# Side-chain swaps in a nanobody against a copper-binding protein

The target is a copper-binding protein from Kouleothrix, or possibly one domain of it.

Target sequence: METEQLLVPEISCNHCVRAISDAVNALPGVQLVTVDLAGKTVRVAHDRRTDLAAIMGAINEAGYEEIAVLT

Starting nanobody, numbered sequentially along the chain: QVQLQESGGGLVQAGGSLRLSCAASGNIFRINFMGWYRQAPGKEREFVAGIFSSGLAAYADSVKGRFTISRDNAKNTVYLQMNSLKPEDTAVYYCAVIARTRDDPRKLSEYWGQGTQVTVSS

Structure prediction before any mutation:
């Protein structure tokens, strides 16, 4: 079990929150996705079936280009 | 792939200043983010500051007002100006980038430097 925390500054509304949540939850091995609209962060708990690159890819395909790793 | 060259670390007295540099080179299509992280002995690595290709900068609360990040896009280089340094800023500082390479420009990947020591004496 690993946890990623990502900064995604382009998050601006509840539609962004849903889009990112849906995209990341579609990946295999994702246990929990928390998107914080105010903080513009995405926290993902996942197992070995996915990794950071896949998570960033999912967020990017949902339309969010700017992604940074916080922890 | 992508190589990161860090420089600028060293020993400084409390209240002093240092400027870190990190130059990215290699098979780069686009750098989306460049940032600095630090790890003190016995602690987890933490985010310090970073800058996106848009120019947007982000800072950890512990360094706001003291550290300034900037980038030179022509040189693929990020700078961290560290002012008003405190002993608690002592750590190994790592540069990291999120970038796309020419081999697969549709894939974002994370690259890390080797780290540079910053020591702040009281």
């Amino acid at each position: 079990m690993e946890t990623e925390q990502l900064l995604v500054p382009e998050i601006s509304c509840n539609h962004c929150v849903r889009a990112i949540s849906d995209a990341v939850n579609a990946l295999p091995g994702v246990q929990l996705v928390t998107v914080d609209l105010a903080g513009k962060t995405v926290r993902v708990a996942h197992d070995r079936r996915t990794d950071l690159a896949a998570i960033m890819g999912a967020i990017n395909e949902a339309g969010y280009e700017e992604i940074a790793v916080l922890t | 792939q992508v190589q990161l060259q860090e420089s600028g670390g060293g020993l400084v007295q409390a209240g002093g200043s240092l400027r870190l540099s990190c130059a990215a080179s290699g098979n780069i299509f686009r750098i989306n983010f460049m940032g600095w992280y630090r790890q003190a002995p016995g602690k987890e690595r933490e985010f310090v500051a970073g800058i996106f290709s848009s120019g947007l900068a982000a800072y950890a609360d512990s360094v706001k007002g003291r550290f300034t990040i900037s980038r030179d896009n022509a040189k693929n280089t990020v700078y961290l100006q560290m002012n008003s340094l405190k002993p608690e800023d002592t750590a190994v500082y790592y540069c990291a980038v999120i970038a796309r390479t020419r081999d697969d420009p549709r894939k974002l990947s994370e690259y890390w430097g080797q780290g540079t020591q910053v020591t702040v004496s009281s």

All structures and binding effects here are model predictions, and experiments might show something different.

## Trial 1

Problem: The binder's I98, in CDR3, rests against target M56 and A68. How does I98F change predicted affinity for the target?

Solution: It probably lowers it sharply, so the starting design remains the current lead. The variant has no reliably modelled binding position. Both side chains are hydrophobic, but a rigid aromatic ring may be too bulky for the space that isoleucine fills.

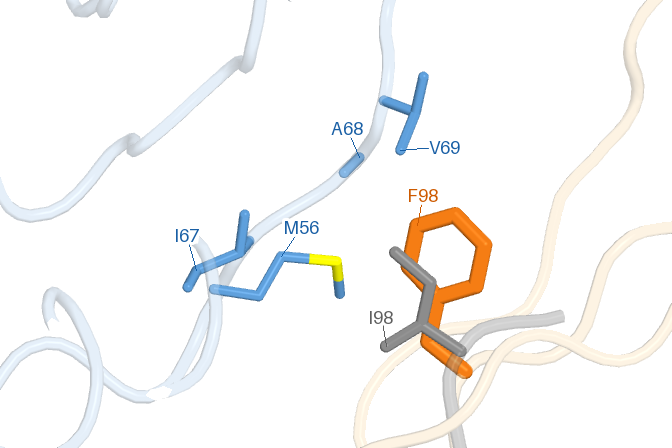
Binder swap I98F beside target M56, I67, A68 and V69, with the old side chain gray, the new one orange and target residues blue. Only one of the repeated predictions is pictured each time, with dashes for its possible hydrogen bonds; the discussion ignores those that don't recur across predictions.

## Trial 2

Problem: The binder's N32, in CDR1, grazes target E65, and its L56, in CDR2, lies against target P9. Does N32H/L56R strengthen predicted binding?

Solution: Yes, it is predicted to, and this becomes the current lead. H32 still only grazes E65. R56 keeps the P9 contact, lies along target E66 and forms a salt bridge with it. Binder F52 loses target L7, and binder S54 loses its backbone hydrogen bond to E66. The charge pair is a plausible source of the gain, though this trial cannot separate the two swaps.

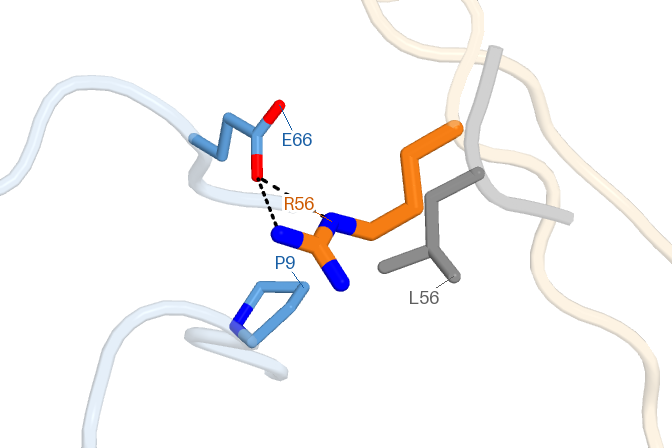
Binder swap L56R with target P9 and E66.

## Trial 3

Problem: The binder's K107, in CDR3, touches target A53. Does K107H bring about stronger predicted binding than that of the current lead?

Solution: No, modelled binding weakens, and the swap is dropped. H107 makes no lasting contact with the target. The shorter histidine probably cannot reach the helix that lysine's long, flexible chain leans on.

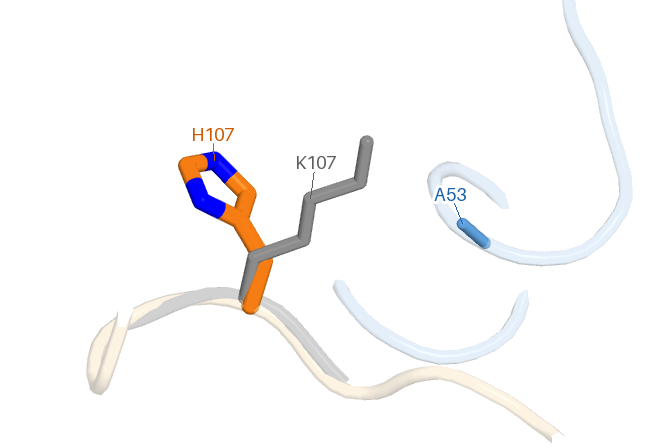
Binder swap K107H with target A53.

## Trial 4

Problem: Binder H32 grazes target E65. In CDR3, I98 contacts target M56 and A68, L108 contacts target M56 and N60, and S109 brushes M56. Is H32R/I98F/L108F/S109N predicted to bind more tightly or more loosely than the current lead?

Solution: Much more loosely, so none of it is kept. F98 trades M56 for target V69, F108 loses N60, N109 has no steady partner, and R32 merely skims N60 and E65. Binder F47 gains target L7, while binder E110 loses target L52. I98F is a suspect given trial 1, but the other swaps may contribute.

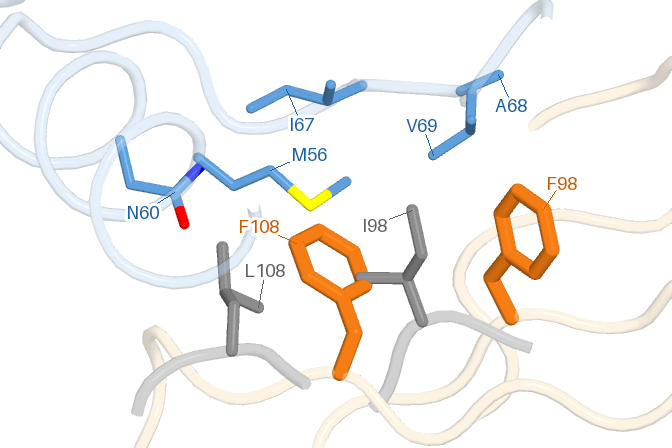
Binder swaps I98F and L108F with target M56, N60, I67, A68 and V69.

## Trial 5

Problem: The binder's S53, in CDR2, has no steady contact with the target. How does S53R change predicted affinity?

Solution: It probably raises it, and the variant becomes the current lead. R53 has no steady partner either, so contacts do not explain the gain. One possibility is that added positive charge suits the acidic stretch at target E65 and E66 from a distance.

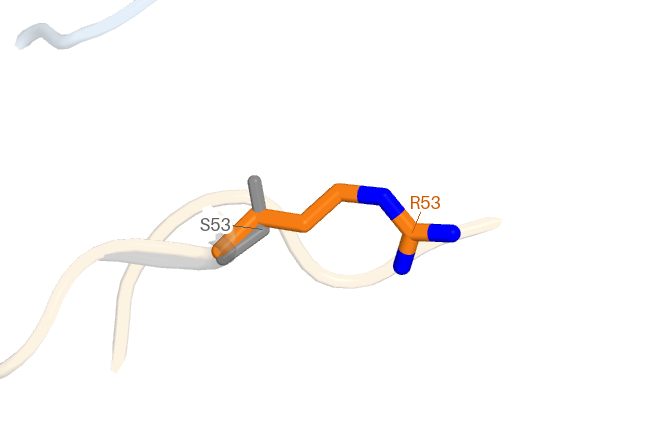
Binder swap S53R, with no target residue close enough to be drawn.

## Trial 6

Problem: The binder's A58, in CDR2, only just reaches target L7. Does A58R strengthen predicted binding?

Solution: No, computed binding gets far weaker, and A58 stays. R58 now presses against L7, and binder F52 regains contact with that residue too. More contact need not help: leucine offers arginine no opposite charge or side-chain hydrogen bond to repay the cost of shedding water.

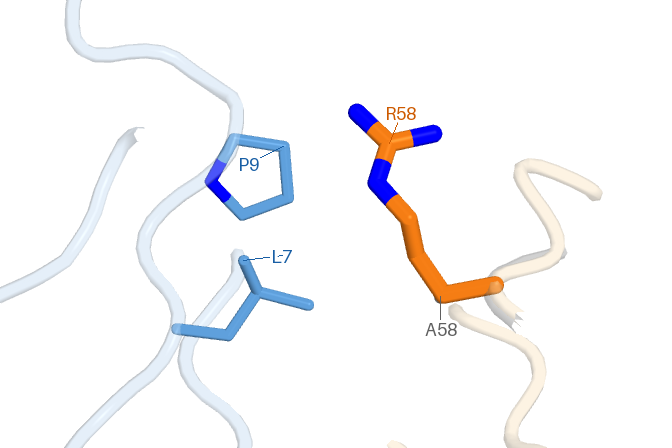
Binder swap A58R with target L7 and P9.

## Trial 7

Problem: The binder's F52, in CDR2, sits against target P9, E66, I67 and A68, and its L108 against target M56 and N60. Does F52Y/L108Y bring about stronger predicted binding than that of the current lead?

Solution: No, predicted binding weakens greatly, and both swaps are discarded. No dependable bound arrangement emerges. A hydroxyl at 52 might be buried without a partner, or a ring at 108 might crowd the target helix. Either or both could be responsible.

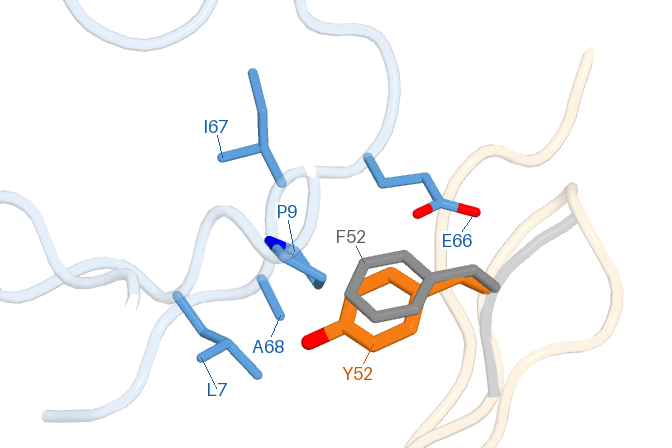
Binder swap F52Y, laid onto the earlier design's pose, with target L7, P9, E66, I67 and A68.

## Trial 8

Problem: In the binder's CDR3, R102 has no steady partner, K107 touches target A53, S109 brushes target M56 and E110 lies against target L52. Is R102K/K107H/S109K/E110L predicted to bind more tightly or more loosely than the current lead?

Solution: More tightly, and all four swaps enter the current lead. L110 contacts both L52 and target V69. K109 still just brushes M56, K102 and H107 have no lasting contacts, and binder I98 loses target A68. Replacing a carboxylate with leucine beside hydrophobic residues is an appealing explanation, but it is not tested alone. K107H, unfavorable by itself in trial 3, may simply be carried along.

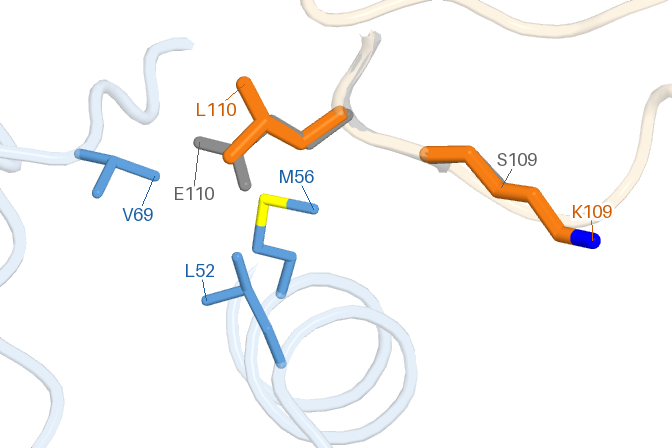
Binder swaps E110L and S109K with target L52, M56 and V69.

## Trial 9

Problem: The binder's I98 now rests on target M56. How does I98L change predicted affinity?

Solution: It probably lowers it, so I98 stays. L98 still touches M56, but binder L108 loses target N60 and binder L110 loses target L52. Leucine matches isoleucine in size and branches at a different carbon, which may be enough to shift the neighboring CDR3 side chains.

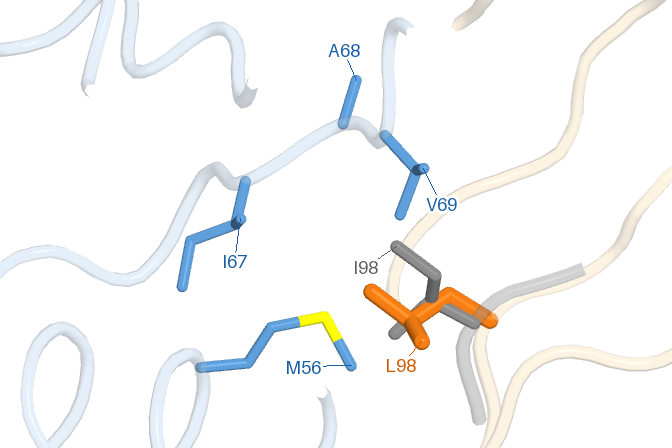
Binder swap I98L with target M56, I67, A68 and V69.

## Trial 10

Problem: Binder I98 contacts target M56, while T101, also in CDR3, has no steady partner. Does I98L/T101P strengthen predicted binding?

Solution: No, modelled binding gets weaker, and the pair is dropped. L98 keeps M56, P101 stays out of contact, and binder L110 again loses target L52. Proline can stiffen a loop, but here it does not make up for I98L.

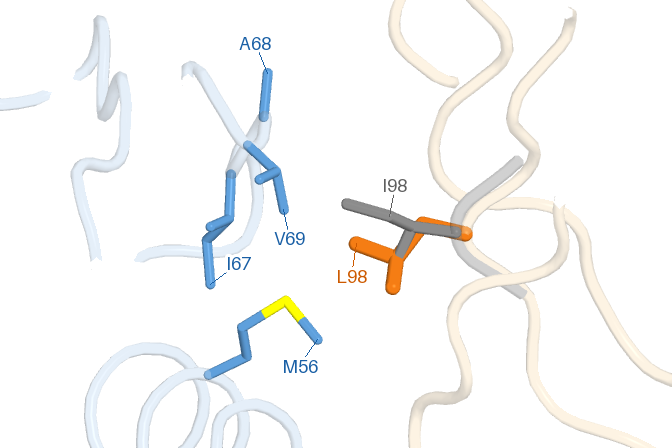
Binder swap I98L near target M56, I67, A68 and V69.

## Trial 11

Problem: Binder H32 grazes target E65, and binder S54, in CDR2, hydrogen-bonds to target E66. Binder R56 lies on target P9 and forms a salt bridge with E66, and binder L110 contacts target L52 and V69. Does H32R/S54I/R56K/L110W bring about stronger predicted binding than that of the current lead?

Solution: No, computed binding weakens greatly, and the current lead stands. The variant cannot be placed on the target with confidence. Isoleucine lacks serine's hydroxyl, lysine has less reach than arginine, and tryptophan is much larger than leucine. Any of these could matter, as could H32R.

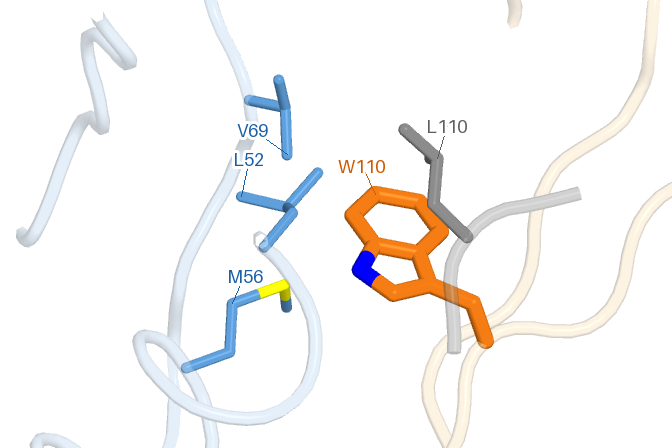
Binder swap L110W with target L52, M56 and V69.

## Trial 12

Problem: Binder R56 touches target P9 and pairs with target E66. Is R56L, which restores the starting residue, predicted to bind more tightly or more loosely than the current lead?

Solution: More loosely, so R56 stays. L56 keeps P9 but loses E66 entirely. Binder S54 recovers its backbone hydrogen bond to E66, while binder L110 loses target V69. This single swap shows that arginine itself is favored here, probably because its carbon chain covers the proline while its charged tip meets the glutamate.

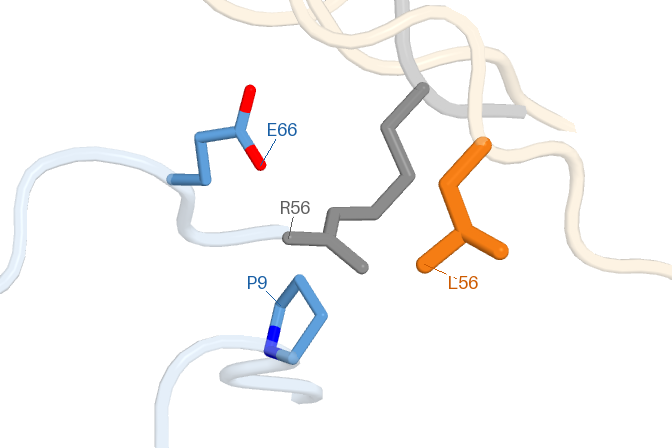
Binder swap R56L with target P9 and E66.

## Trial 13

Problem: Binder A58 lightly touches target L7, and A99, in CDR3, has no steady partner. How does A58R/A99T change predicted affinity?

Solution: It probably lowers it, and neither swap is kept. R58 lies against L7, and T99 makes no lasting contact. Binder R100 gains a salt bridge with target E65, while binder L110 loses target V69. The new charge pair is not enough, perhaps because arginine again sits beside a leucine.

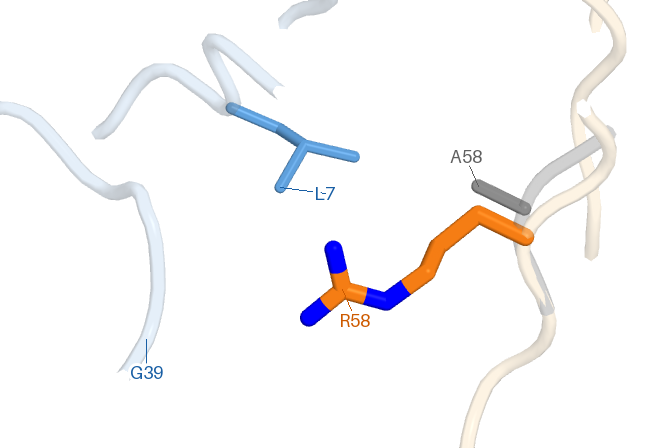
Binder swap A58R with target L7 and G39.

## Trial 14

Problem: The binder's F33, in CDR1, covers target A68. Does F33D strengthen predicted binding?

Solution: No, modelled binding gets much weaker, and F33 stays. D33 leaves A68, touches target I67 and hydrogen-bonds to its backbone. That bond probably cannot repay the loss of the ring's hydrophobic surface, and the swap also puts negative charge near target E65 and E66.

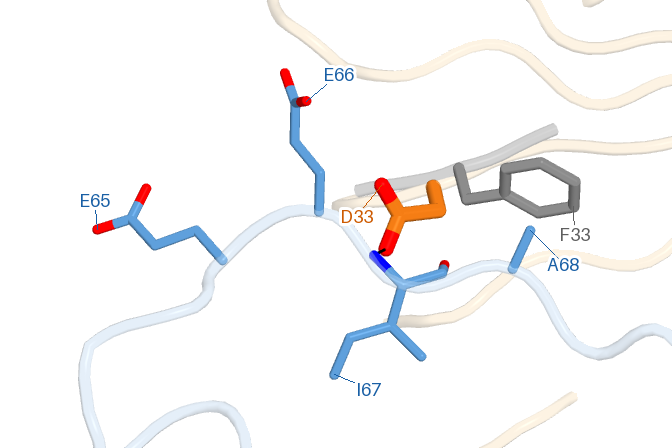
Binder swap F33D with target E65, E66, I67 and A68.

## Trial 15

Problem: Binder A58 grazes target L7, and binder I98 rests on target M56. Does A58R/I98L bring about stronger predicted binding than that of the current lead?

Solution: No, predicted binding weakens greatly, and the pair is rejected. R58 contacts L7, and L98 contacts M56 and target I67. Elsewhere, binder R56 no longer lies snugly along target E66, binder L108 loses M56 and binder L110 loses target L52. Each swap has been unfavorable alone, and their costs appear to accumulate.

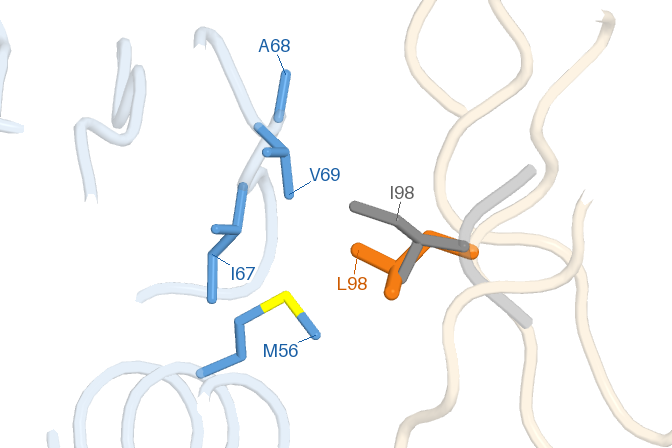
Binder swap I98L alongside target M56, I67, A68 and V69.

## Trial 16

Problem: Binder F29 in CDR1 and P105 in CDR3 have no steady partners. Binder R56 engages target P9 and E66, and binder K109 brushes target M56. Is F29Y/R56L/P105R/K109Y predicted to bind more tightly or more loosely than the current lead?

Solution: More loosely, so the current lead is unchanged. Y29 and R105 remain out of contact, L56 keeps only P9, and Y109 reaches target A53. Binder F52 regains target L7 and binder S54 its backbone bond to E66, while binder L110 loses target V69. As in trial 12, losing the salt bridge could account for the decline.

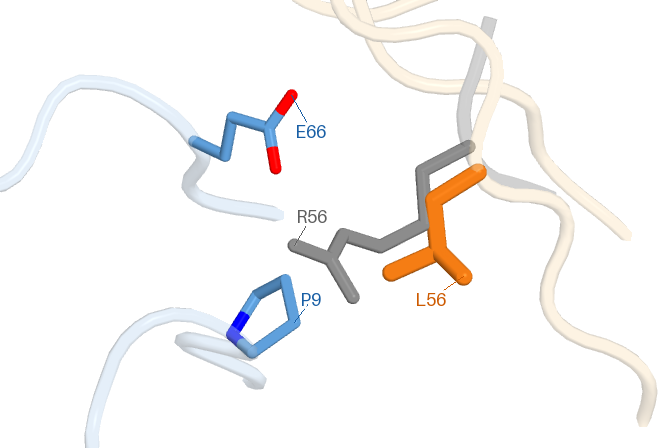
Binder swap R56L beside target P9 and E66.

## Trial 17

Problem: Neither A99 nor P105 in the binder's CDR3 holds a steady contact with the target. How does A99T/P105E change predicted affinity?

Solution: It probably lowers it, and both are left out. The new residues make no steady contacts either, so the interface offers no direct explanation. An altered loop shape or the added negative charge are possibilities.

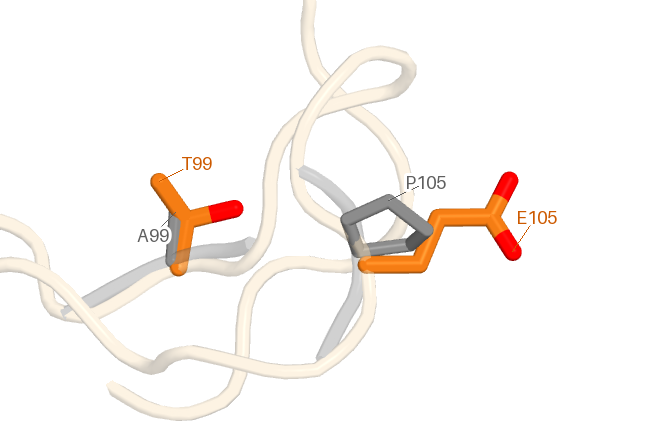
Binder swaps A99T and P105E, with no target residue close enough to be drawn.

## Trial 18

Problem: Binder A58 still just reaches target L7, but CDR3 has changed since trial 6. Does A58R alone strengthen predicted binding now?

Solution: No, computed binding gets weaker, though the drop is smaller than in trial 6, and A58 stays. R58 once more lies against L7. A penalty in both backgrounds suggests that a long, charged side chain suits this spot poorly.

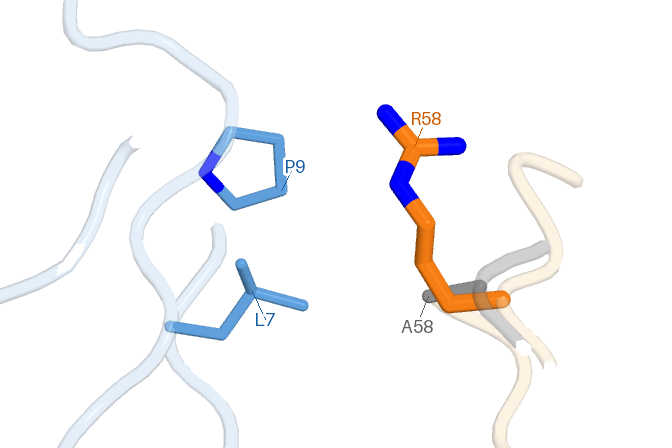
Binder swap A58R near target L7 and P9.

## Trial 19

Problem: The binder's R100, in CDR3, hydrogen-bonds to target N60. Does R100K bring about stronger predicted binding than that of the current lead?

Solution: No; predicted binding about matches the current lead, which keeps R100. K100 preserves the hydrogen bond, and binder H32 settles against target E65. Either long, positively charged donor seems able to serve N60.

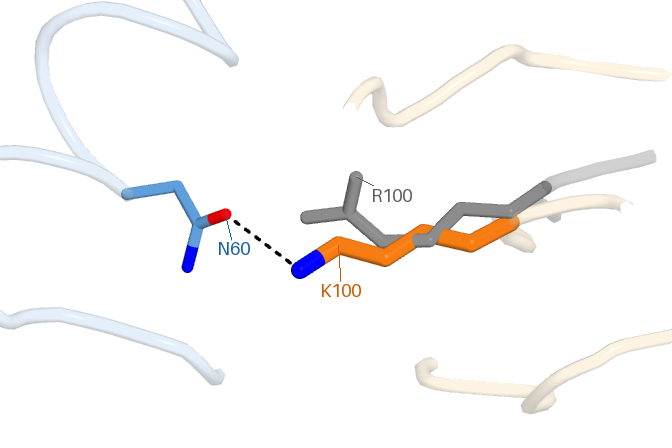
Binder swap R100K with target N60.

## What this target wants from a binder

The best design overall comes from trial 8. It carries N32H/S53R/L56R/R102K/K107H/S109K/E110L and is predicted to bind far better than the start, with a confidently modelled interface.

Final sequence: QVQLQESGGGLVQAGGSLRLSCAASGNIFRIHFMGWYRQAPGKEREFVAGIFRSGRAAYADSVKGRFTISRDNAKNTVYLQMNSLKPEDTAVYYCAVIARTKDDPRHLKLYWGQGTQVTVSS

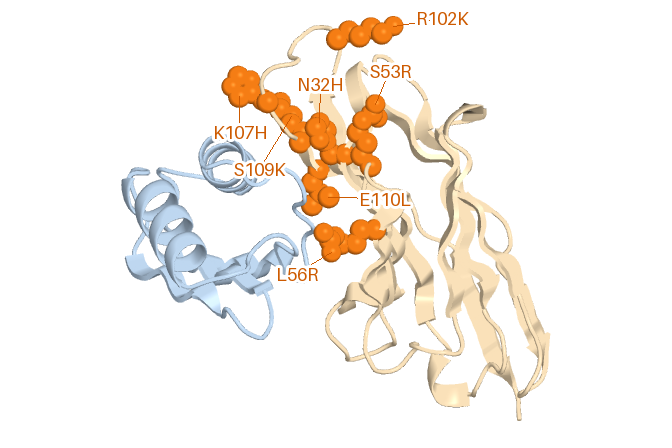
The whole final complex, with the target pale blue, the binder pale orange and side chains that differ from the start as orange spheres.

The predictions favor hydrophobic cover along the target's I67 to L70 stretch. Binder F33 covers A68, and binder F52 spans P9, E66, I67 and A68. Two framework residues, never varied here, complete it: Y37 contacts target V69 and hydrogen-bonds to its backbone, and F47 rests on target L70.

Against the target's helical face, the predictions favor aliphatic side chains of the right shape. Binder I98 meets M56 and is preferred to both leucine and phenylalanine. Binder L108 meets M56 and N60, and binder L110 meets L52 and V69, though neither is tested alone.

For the polar sites, the predictions favor binder R56 paired with target E66, alongside the hydrogen bond from binder S54, and arginine or lysine at 100 for target N60. Arginine at 53 also helps without a direct contact.

The predictions disfavor arginine at binder position 58 and aspartate at 33, even though each makes new contacts. Larger or more polar aromatics at 52, 108 and 110 also call for caution, although they appear only in combined swaps.